# Substitutions in an antibody Fv against a Bacteroidota ABM domain-containing protein

The binder covers a helical stretch of the target, an ABM domain-containing protein from Bacteroidota, along with the loop that follows it and a little of a strand. The helical surface mixes charged and polar side chains with methionine and isoleucine, while the loop offers a nonpolar patch of glycine and prolines.

Target sequence: MKTLHLLFFALFTVLLSCNSDSKENLVVFVKYKTQPNKNIDAVVALKTLIGEVEKEEHFKQIKMYIDPNDNSNILLYEEWEDESYYKNEHMKTEHLQKFIGESSTFLAGPPEISFWKLNTVYE

Starting Fv: VH: EVKLHQSGAELVNPGASVKISCKAPGYQSIFLTMEWVKQRPGHGLEWIGEILPITGSTNYNEKFKDKATFTADTSSNTAYMQLSSLTSDDSAVYYCAKGYFKYWGQGTTVTVSS VL: DIELTQSPSSMYASLGERVTITCKASQDISDKLNWFQQKPGKSPKTLIYHASNLADGVPSRFSGSGSGQDYSLIISSLEFEDMGIYYCLQGYSQPWTFGGGTKLELK

A model of the two together, with the target as the first chain:
Amino acid sequence: MKTLHLLFFALFTVLLSCNSDSKENLVVFVKYKTQPNKNIDAVVALKTLIGEVEKEEHFKQIKMYIDPNDNSNILLYEEWEDESYYKNEHMKTEHLQKFIGESSTFLAGPPEISFWKLNTVYE
Amino acid sequence: EVKLHQSGAELVNPGASVKISCKAPGYQSIFLTMEWVKQRPGHGLEWIGEILPITGSTNYNEKFKDKATFTADTSSNTAYMQLSSLTSDDSAVYYCAKGYFKYWGQGTTVTVSS
Amino acid sequence: DIELTQSPSSMYASLGERVTITCKASQDISDKLNWFQQKPGKSPKTLIYHASNLADGVPSRFSGSGSGQDYSLIISSLEFEDMGIYYCLQGYSQPWTFGGGTKLELK
């Protein structure tokens, strides 16, 4: 009786700890507009970039979305463990600098970058 | 092709300060790190440090952290390096560079009078 | 700081010769090495990035090779316009550091 309660409380505290440790990861939305007929070139360049980005410290995930009505619109949803790392280190990485420097060959203008945090999930 | 344009040559007294500008046009410019490099006559190249204009984030070579100060004006696509407490050792050509040294400015000669 | 040792510090070569300039890093820099050319009175110009990638507009007679600590810049057939000073730069760990330079002169 006592041993089962102790195991139940330990399992319950671990589960609550995992659930309650849902932290304020930095959420970044990045919007790209491609030049006419450059959407495939942009996606290829982004996949190459993301292949390096996913190796970085504090990287959590990136989801790439394509506008179903206009393939020249690309949206990235990004999650990072550390906002300071993103702004001071990630943004200065060689792979990101190379991508930005080459982007005038396939992007129509600057990326639109916005920073967010998760408030609430509804399921 | 990115073209960087630096401010003109400076002749300054010891102990003064100088502010060098580097203009880097193009919409992507504020997202690209600006590097600063020193070249003394008969010497090689030394990295002074960098600034990312859009965030203002800086990294300084420890050797220069009390000598150089970086700023950027995103509205004019212009980065600045201020050199303080000038001595004859600061007489050099100073370069800005962008895109991980892919693009270079023409250089700014600073001469500190003796 | 990562030290880069360039060799030779200066050299003479004839038109059409194959020229090799070396850059040795004090530690493994994982191919994060760039090569630059500086002609008299001019700013540096990028030739090679990431050890072996030819920069846009650079003649194909230039190439880069190497890995780990040991890197080379090669000019397959020297032309008059190739005179100047050549520098390597490591982009592996800050502070970024340059080699001491190699002055290339015609015989």
């Amino acid at each position: 009786m006592k041993t089962l309660h102790l195991l139940f409380f330990a399992l319950f505290t671990v589960l609550l700890s995992c659930n309650s440790d849902s932290k304020e990861n930095l959420v970044v939305f990045v919007k790209y507009k491609t030049q006419p007929n450059k959407n495939i070139d942009a996606v290829v360049a982004l996949k190459t970039l993301i292949g390096e980005v996913e190796k970085e410290e504090h990287f959590k995930q990136i989801k790439m979305y394509i506008d179903p009505n206009d393939n020249s619109n690309i949206l990235l949803y990004e999650e990072w463990e550390d906002e300071s790392y993103y702004k001071n280190e990630h943004m200065k990485t060689e792979h990101l600098q190379k991508f930005i420097g080459e982007s005038s060959t396939f992007l129509a203008g600057p990326p639109e970058i916005s920073f967010w945090k998760l408030n609430t999930v509804y399921e | 092709e990115v073209k960087l344009h630096q401010s003109g040559a400076e002749l300054v007294n010891p102990g003064a300060s100088v502010k060098i500008s580097c203009k880097a046009p193009g919409y992507q410019s504020i997202f690209l790190t600006m590097e600063w490099v020193k070249q003394r006559p008969g010497h090689g190249l030394e990295w002074i440090g960098e600034i990312l204009p859009i965030t203002g984030s800086t990294n300084y070579n420890e050797k220069f952290k009390d000598k150089a100060t970086f700023t950027a004006d995103t509205s004019s696509n212009t980065a600045y390096m201020q050199l303080s407490s000038l001595t004859s050792d600061d007489s050099a050509v100073y370069y800005c560079a962008k895109g991980y040294f892919k693009y270079w400015g023409q250089g700014t000669t600073v001469t500190v009078s003796s | 700081d990562i030290e880069l040792t360039q060799s030779p510090s200066s050299m003479y070569a004839s038109l059409g010769e194959r020229v090799t300039i070396t850059c040795k890093a004090s530690q493994d820099i994982s191919d994060k090495l760039n090569w630059f050319q500086q002609k008299p009175g001019k700013s540096p110009k990028t030739l090679i990035y990431h050890a072996s990638n030819l920069a846009d507009g650079v003649p194909s007679r230039f190439s880069g090779s190497g890995s780990g600590q040991d890197y080379s810049l090669i000019i397959s057939s020297l032309e008059f316009e190739d005179m100047g000073i050549y520098y390597c730069l490591q982009g592996y760990s800050q502070p970024w550091t340059f080699g001491g330079g190699t002055k290339l002169e015609l015989k």

Residues are numbered sequentially along each chain. Nothing here is measured: every structure and every effect on binding comes from prediction. Each variant is built on the template, the best design so far, and compared with it.

## 1. Heavy-chain leucine 32 to valine

Once valine replaces heavy-chain Leu32, predicted affinity is far lower. In the template, this CDR-H1 leucine rests against target Gln97, Ile100 and Gly101; with valine, the Fv cannot be placed reliably. Valine is a carbon shorter and may fail to reach the helix surface that the glycine leaves open. Leu32 stays.

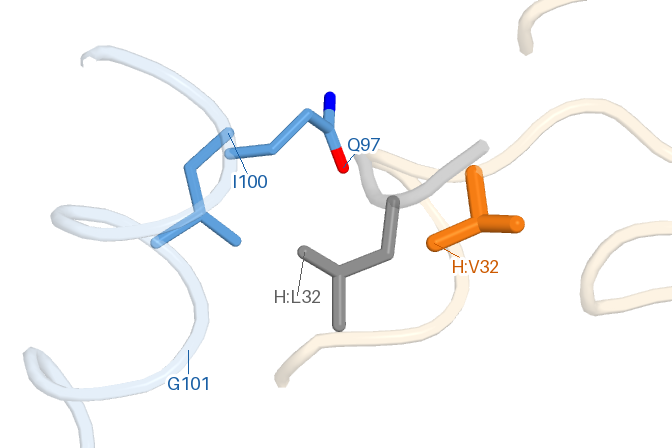
Heavy-chain leucine 32 to valine, with the old side chain in gray, the new one in orange, and target Gln97, Ile100 and Gly101 in blue. Throughout, dashed lines are the polar contacts of just the one model drawn; the text counts only contacts that most of the models share.

## 2. Heavy-chain leucine 32 to isoleucine

Under the substitution of heavy-chain leucine 32 to isoleucine, computed affinity moves sharply downward. No dependable binding geometry emerges. Isoleucine matches leucine in size but, like valine, branches next to the backbone, so the fit against target Gln97, Ile100 and Gly101 probably depends on shape. The template is unchanged.

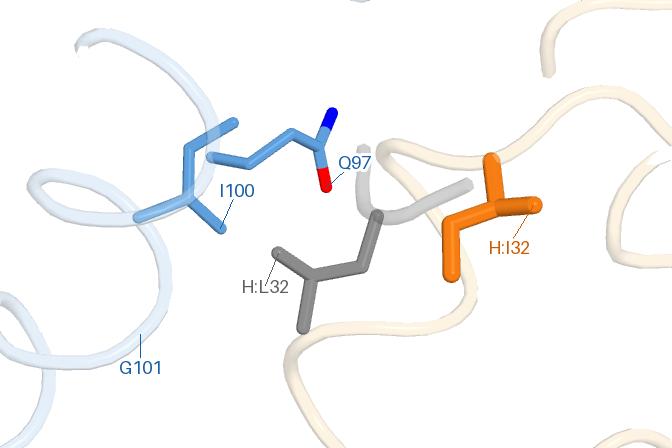
Heavy-chain leucine 32 to isoleucine, beside target Gln97, Ile100 and Gly101.

## 3. Heavy-chain leucine 52 to alanine, serine 57 to lysine and tyrosine 100 to serine

In this triple variant, modelled binding is far weaker than in the template, and the change is dropped. In the template's CDR-H2, Leu52 lies against target Met91 and Lys92, and Ser57 hydrogen-bonds to target Asn88 and Lys92. Tyr100 in CDR-H3 covers target Glu94 and Gln97.

The variant's placement is uncertain. Shrinking two side chains may remove packing, and the new lysine may repel target Lys92, but these effects cannot be separated.

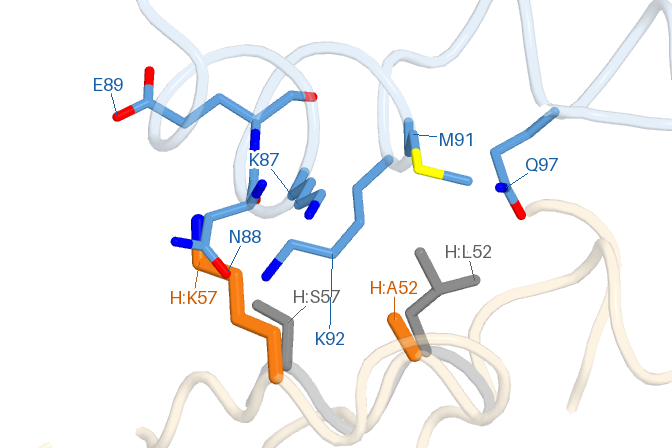
Heavy-chain leucine 52 to alanine and serine 57 to lysine, laid onto the template's pose near target Asn88, Met91 and Lys92.

## 4. Heavy-chain leucine 52 to phenylalanine

Once phenylalanine replaces heavy-chain Leu52, affinity is expected to be much lower. The complex is too uncertain for new contacts to be read. Phenylalanine keeps the position hydrophobic, but its rigid ring may not fit where leucine meets target Met91 and Lys92. Leu52 is retained.

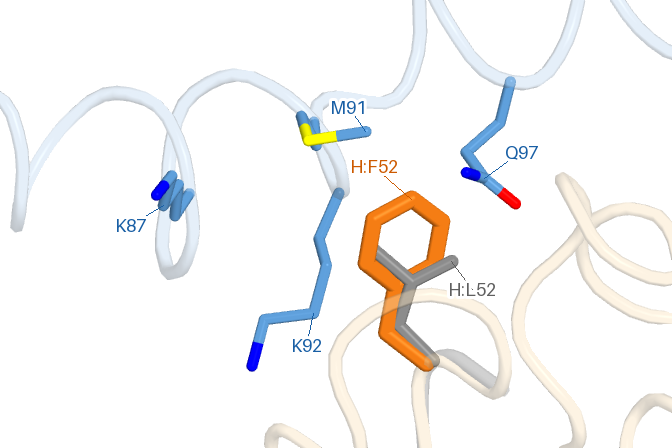
Heavy-chain leucine 52 to phenylalanine, laid onto the template's pose near target Met91 and Lys92.

## 5. Heavy-chain phenylalanine 31 to glutamine

With heavy-chain phenylalanine 31 changed to glutamine, predicted affinity moves downward. The CDR-H1 phenylalanine contacts target Ile100, Pro110, Pro111 and Ile113, and its backbone hydrogen-bonds to target Gln97. Glutamine keeps only Ile100 and Pro111.

The Fv also shifts. Heavy-chain Ile30 picks up target Pro110, and heavy-chain Ile54 reaches target Pro111 and Ile113, but heavy-chain Thr33 loses its hydrogen bonds to target Gln97 and heavy-chain Leu52 leaves target Lys92. A polar amide seems a poor replacement for a ring on this nonpolar patch, and Phe31 stays.

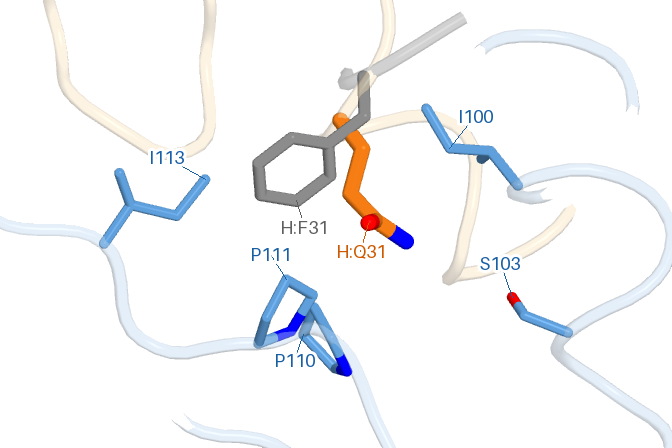
Heavy-chain phenylalanine 31 to glutamine, with target Ile100, Pro110, Pro111 and Ile113.

## 6. Light-chain tyrosine 49 to phenylalanine

In the light-chain tyrosine 49 to phenylalanine variant, computed binding is about as strong as in the template. This framework tyrosine only grazes target Lys98, and phenylalanine makes no lasting contact. Heavy-chain Gln28 also loses touch with target Ile100. The hydroxyl appears to matter little, and the substitution is not kept.

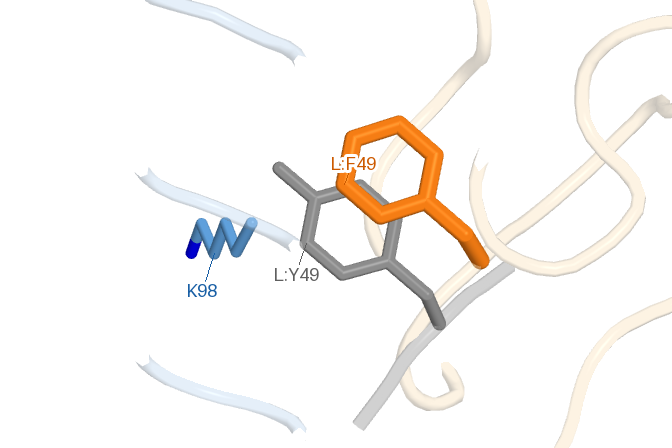
Light-chain tyrosine 49 to phenylalanine, near target Lys98.

## 7. Heavy-chain tyrosine 100 to leucine

Once leucine replaces heavy-chain Tyr100, predicted affinity is higher. Both residues sit against target Glu94 and Gln97, so the contacts alone do not explain the gain. A smaller aliphatic group may settle more easily along the carbon stems of those polar side chains. This variant becomes the template.

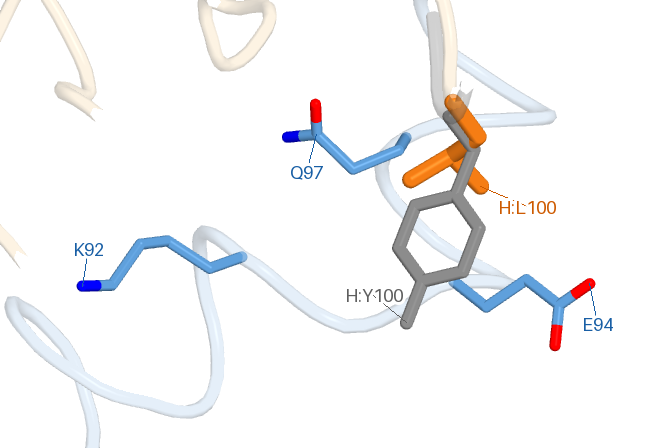
Heavy-chain tyrosine 100 to leucine, with target Lys92, Glu94 and Gln97.

## 8. Light-chain tryptophan 96 to tyrosine

Under the substitution of light-chain tryptophan 96 to tyrosine, modelled affinity hardly moves. Neither aromatic residue at this CDR-L3 position consistently reaches the target, which probably explains the tolerance. The template keeps Trp96.

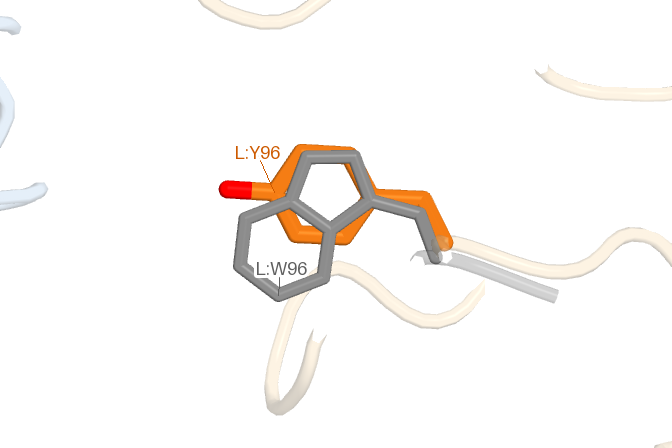
Light-chain tryptophan 96 to tyrosine, with no target residue close enough to be drawn.

## 9. Heavy-chain tyrosine 27 to tryptophan

In the heavy-chain tyrosine 27 to tryptophan variant, predicted binding is far stronger than in the template. The CDR-H1 tyrosine lies on target Gly109 and Pro110 and hydrogen-bonds to the backbone of target Leu107. Tryptophan gives up that bond but spreads across Leu107, Gly109, Pro110 and Pro111.

Aromatic faces pair well with proline rings and exposed glycine backbone. The broader cover plausibly outweighs two further losses: the backbone hydrogen bond from heavy-chain Phe31 to target Gln97, and the contact of heavy-chain Leu32 with target Gly101. Trp27 is carried forward.

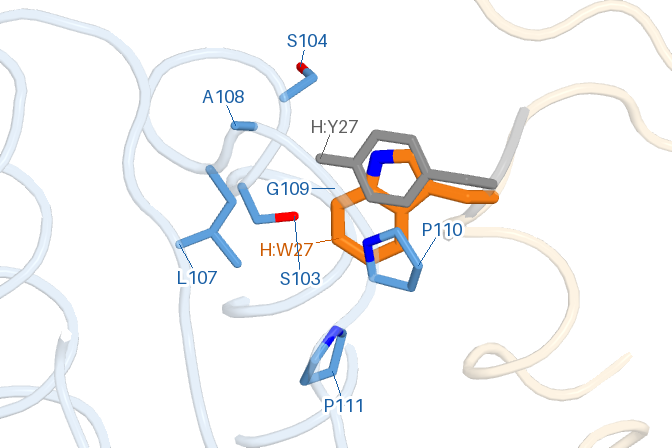
Heavy-chain tyrosine 27 to tryptophan, with target Leu107, Gly109, Pro110 and Pro111.

## 10. Heavy-chain tryptophan 27 to histidine

Once histidine replaces heavy-chain Trp27, computed affinity is far lower. The smaller, more polar ring touches only target Pro110. Heavy-chain Phe31 and Leu32 regain the contacts lost in variant 9 without rescuing the design, suggesting that covering the target loop matters more. Trp27 stays.

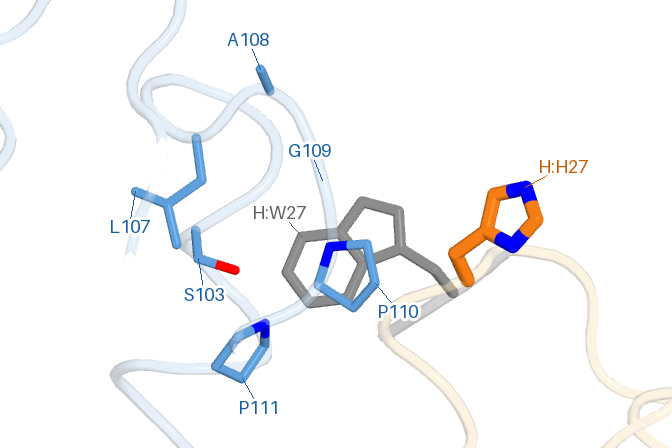
Heavy-chain tryptophan 27 to histidine, with target Leu107, Gly109, Pro110 and Pro111.

## 11. Heavy-chain leucine 52 to serine

With heavy-chain leucine 52 changed to serine, predicted affinity falls steeply. The Fv has no trustworthy position on the target. Serine is probably too small and polar to cover target Met91 and the stem of Lys92. Together with variant 4, this suggests a need for a medium-sized hydrophobic residue. Leu52 remains.

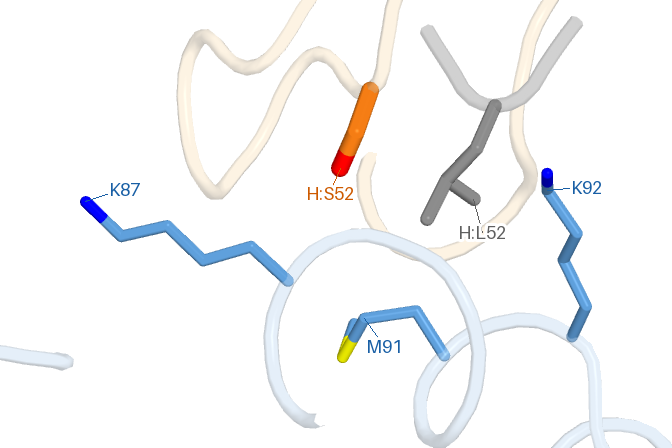
Heavy-chain leucine 52 to serine, near target Lys87, Met91 and Lys92.

## 12. Heavy-chain leucine 100 to isoleucine

In the heavy-chain leucine 100 to isoleucine variant, modelled binding is roughly as strong as in the template. Contacts with target Glu94 and Gln97 persist. Unlike heavy-chain position 32, this site seems indifferent to where the side chain branches. The template keeps Leu100.

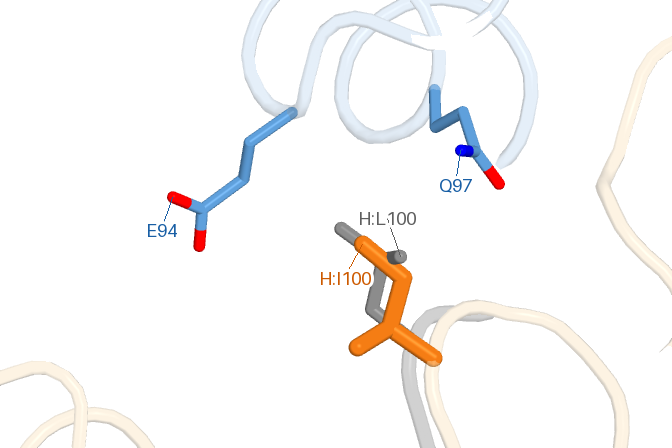
Heavy-chain leucine 100 to isoleucine, beside target Glu94 and Gln97.

## 13. Heavy-chain glutamate 50 to methionine, leucine 52 to phenylalanine and isoleucine 54 to alanine

Once these CDR-H2 substitutions are in the sequence, affinity is expected to be far lower. In the template, Glu50 forms a salt bridge with target Lys92, Leu52 meets target Met91 and Lys92, and Ile54 just brushes Met91.

The variant yields no reliable complex. Methionine cannot form the salt bridge, but Phe52 was already damaging alone in variant 4, so the cost of the other two substitutions is unknown. None is kept.

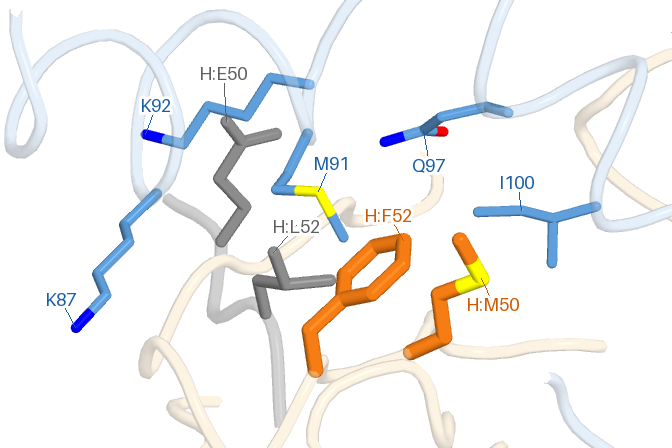
Heavy-chain leucine 52 to phenylalanine and glutamate 50 to methionine, near target Met91, Lys92 and Gln97.

## 14. Heavy-chain leucine 100 to phenylalanine

Under the substitution of heavy-chain leucine 100 to phenylalanine, computed affinity moves downward. The ring does not hold leucine's contacts with target Glu94 and Gln97. Heavy-chain Thr33 no longer leans on target Gln97, and heavy-chain Glu50 loses its salt bridge, although heavy-chain Phe31 regains its backbone hydrogen bond. Since tyrosine also trails leucine, aromatic rings seem to fit less well here. Leu100 stays.

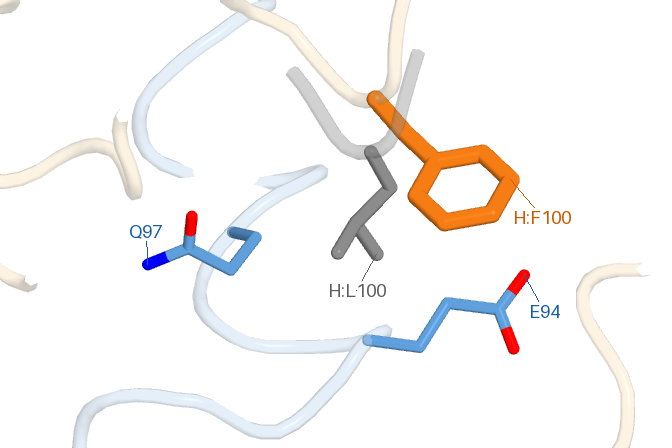
Heavy-chain leucine 100 to phenylalanine, with target Glu94 and Gln97.

## 15. Heavy-chain threonine 33 to leucine, methionine 34 to asparagine and glycine 99 to tyrosine

In this triple variant, predicted binding is stronger than in the template. In CDR-H1, Leu33 keeps threonine's packing against target Lys92 and Gln97 and its backbone hydrogen bond to Gln97, but loses the side-chain bond. Neither Met34 nor Asn34 steadily touches the target. In CDR-H3, where Gly99 has no stable contact, Tyr99 lies along target Gln97, Lys98, Gly101 and Glu102 and hydrogen-bonds to Glu102.

Elsewhere in the heavy chain, Trp27 meets target Ser103, Gln28 hydrogen-bonds to that serine, Phe31 recovers its backbone bond to target Gln97, and Glu50 loses its salt bridge. The added tyrosine surface is a plausible contributor, but no variant isolates it. All three substitutions are kept.

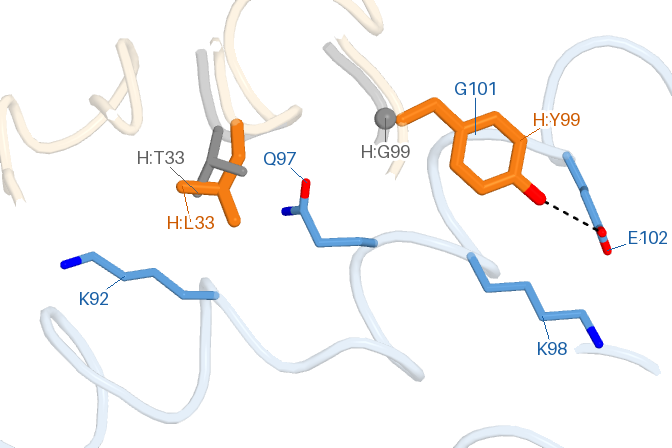
Heavy-chain threonine 33 to leucine and glycine 99 to tyrosine, with target Lys92, Gln97, Lys98, Gly101 and Glu102.

## The resulting design

Variant 15 is the best overall, carrying heavy-chain Trp27, Leu33, Asn34, Tyr99 and Leu100 with the original light chain. Its interface is modelled with confidence, and it is predicted to bind far better than the starting Fv.

Final Fv: VH: EVKLHQSGAELVNPGASVKISCKAPGWQSIFLLNEWVKQRPGHGLEWIGEILPITGSTNYNEKFKDKATFTADTSSNTAYMQLSSLTSDDSAVYYCAKYLFKYWGQGTTVTVSS VL: DIELTQSPSSMYASLGERVTITCKASQDISDKLNWFQQKPGKSPKTLIYHASNLADGVPSRFSGSGSGQDYSLIISSLEFEDMGIYYCLQGYSQPWTFGGGTKLELK

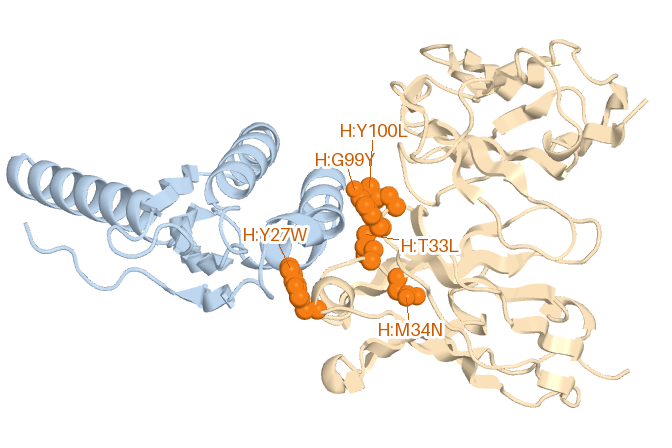
The whole final complex, with the target in pale blue, the binder in pale orange and the side chains that differ from the start as orange spheres.

## What this target wants from a binder

The predictions favor aromatic cover of the target's proline loop: a broad tryptophan at heavy-chain position 27, and phenylalanine at 31 reaching from the prolines to target Ile100. On the helical surface they favor medium aliphatic side chains: leucine at heavy-chain positions 32 and 52, and leucine or isoleucine at 100. Heavy-chain Leu33, Asn34 and Tyr99 are supported only as a set.

Polar contacts surround this packing, although none is tested alone. Heavy-chain Ser57 hydrogen-bonds to target Asn88 and Lys92, while light-chain Lys32 and His50 engage target Glu94.

In the heavy chain, the predictions argue against histidine at 27, glutamine at 31, branching next to the backbone at 32, a small polar or bulky aromatic residue at 52, and aromatic rings at 100. Hydrophobicity alone appears insufficient, since each side chain also needs a shape that suits its patch of the target.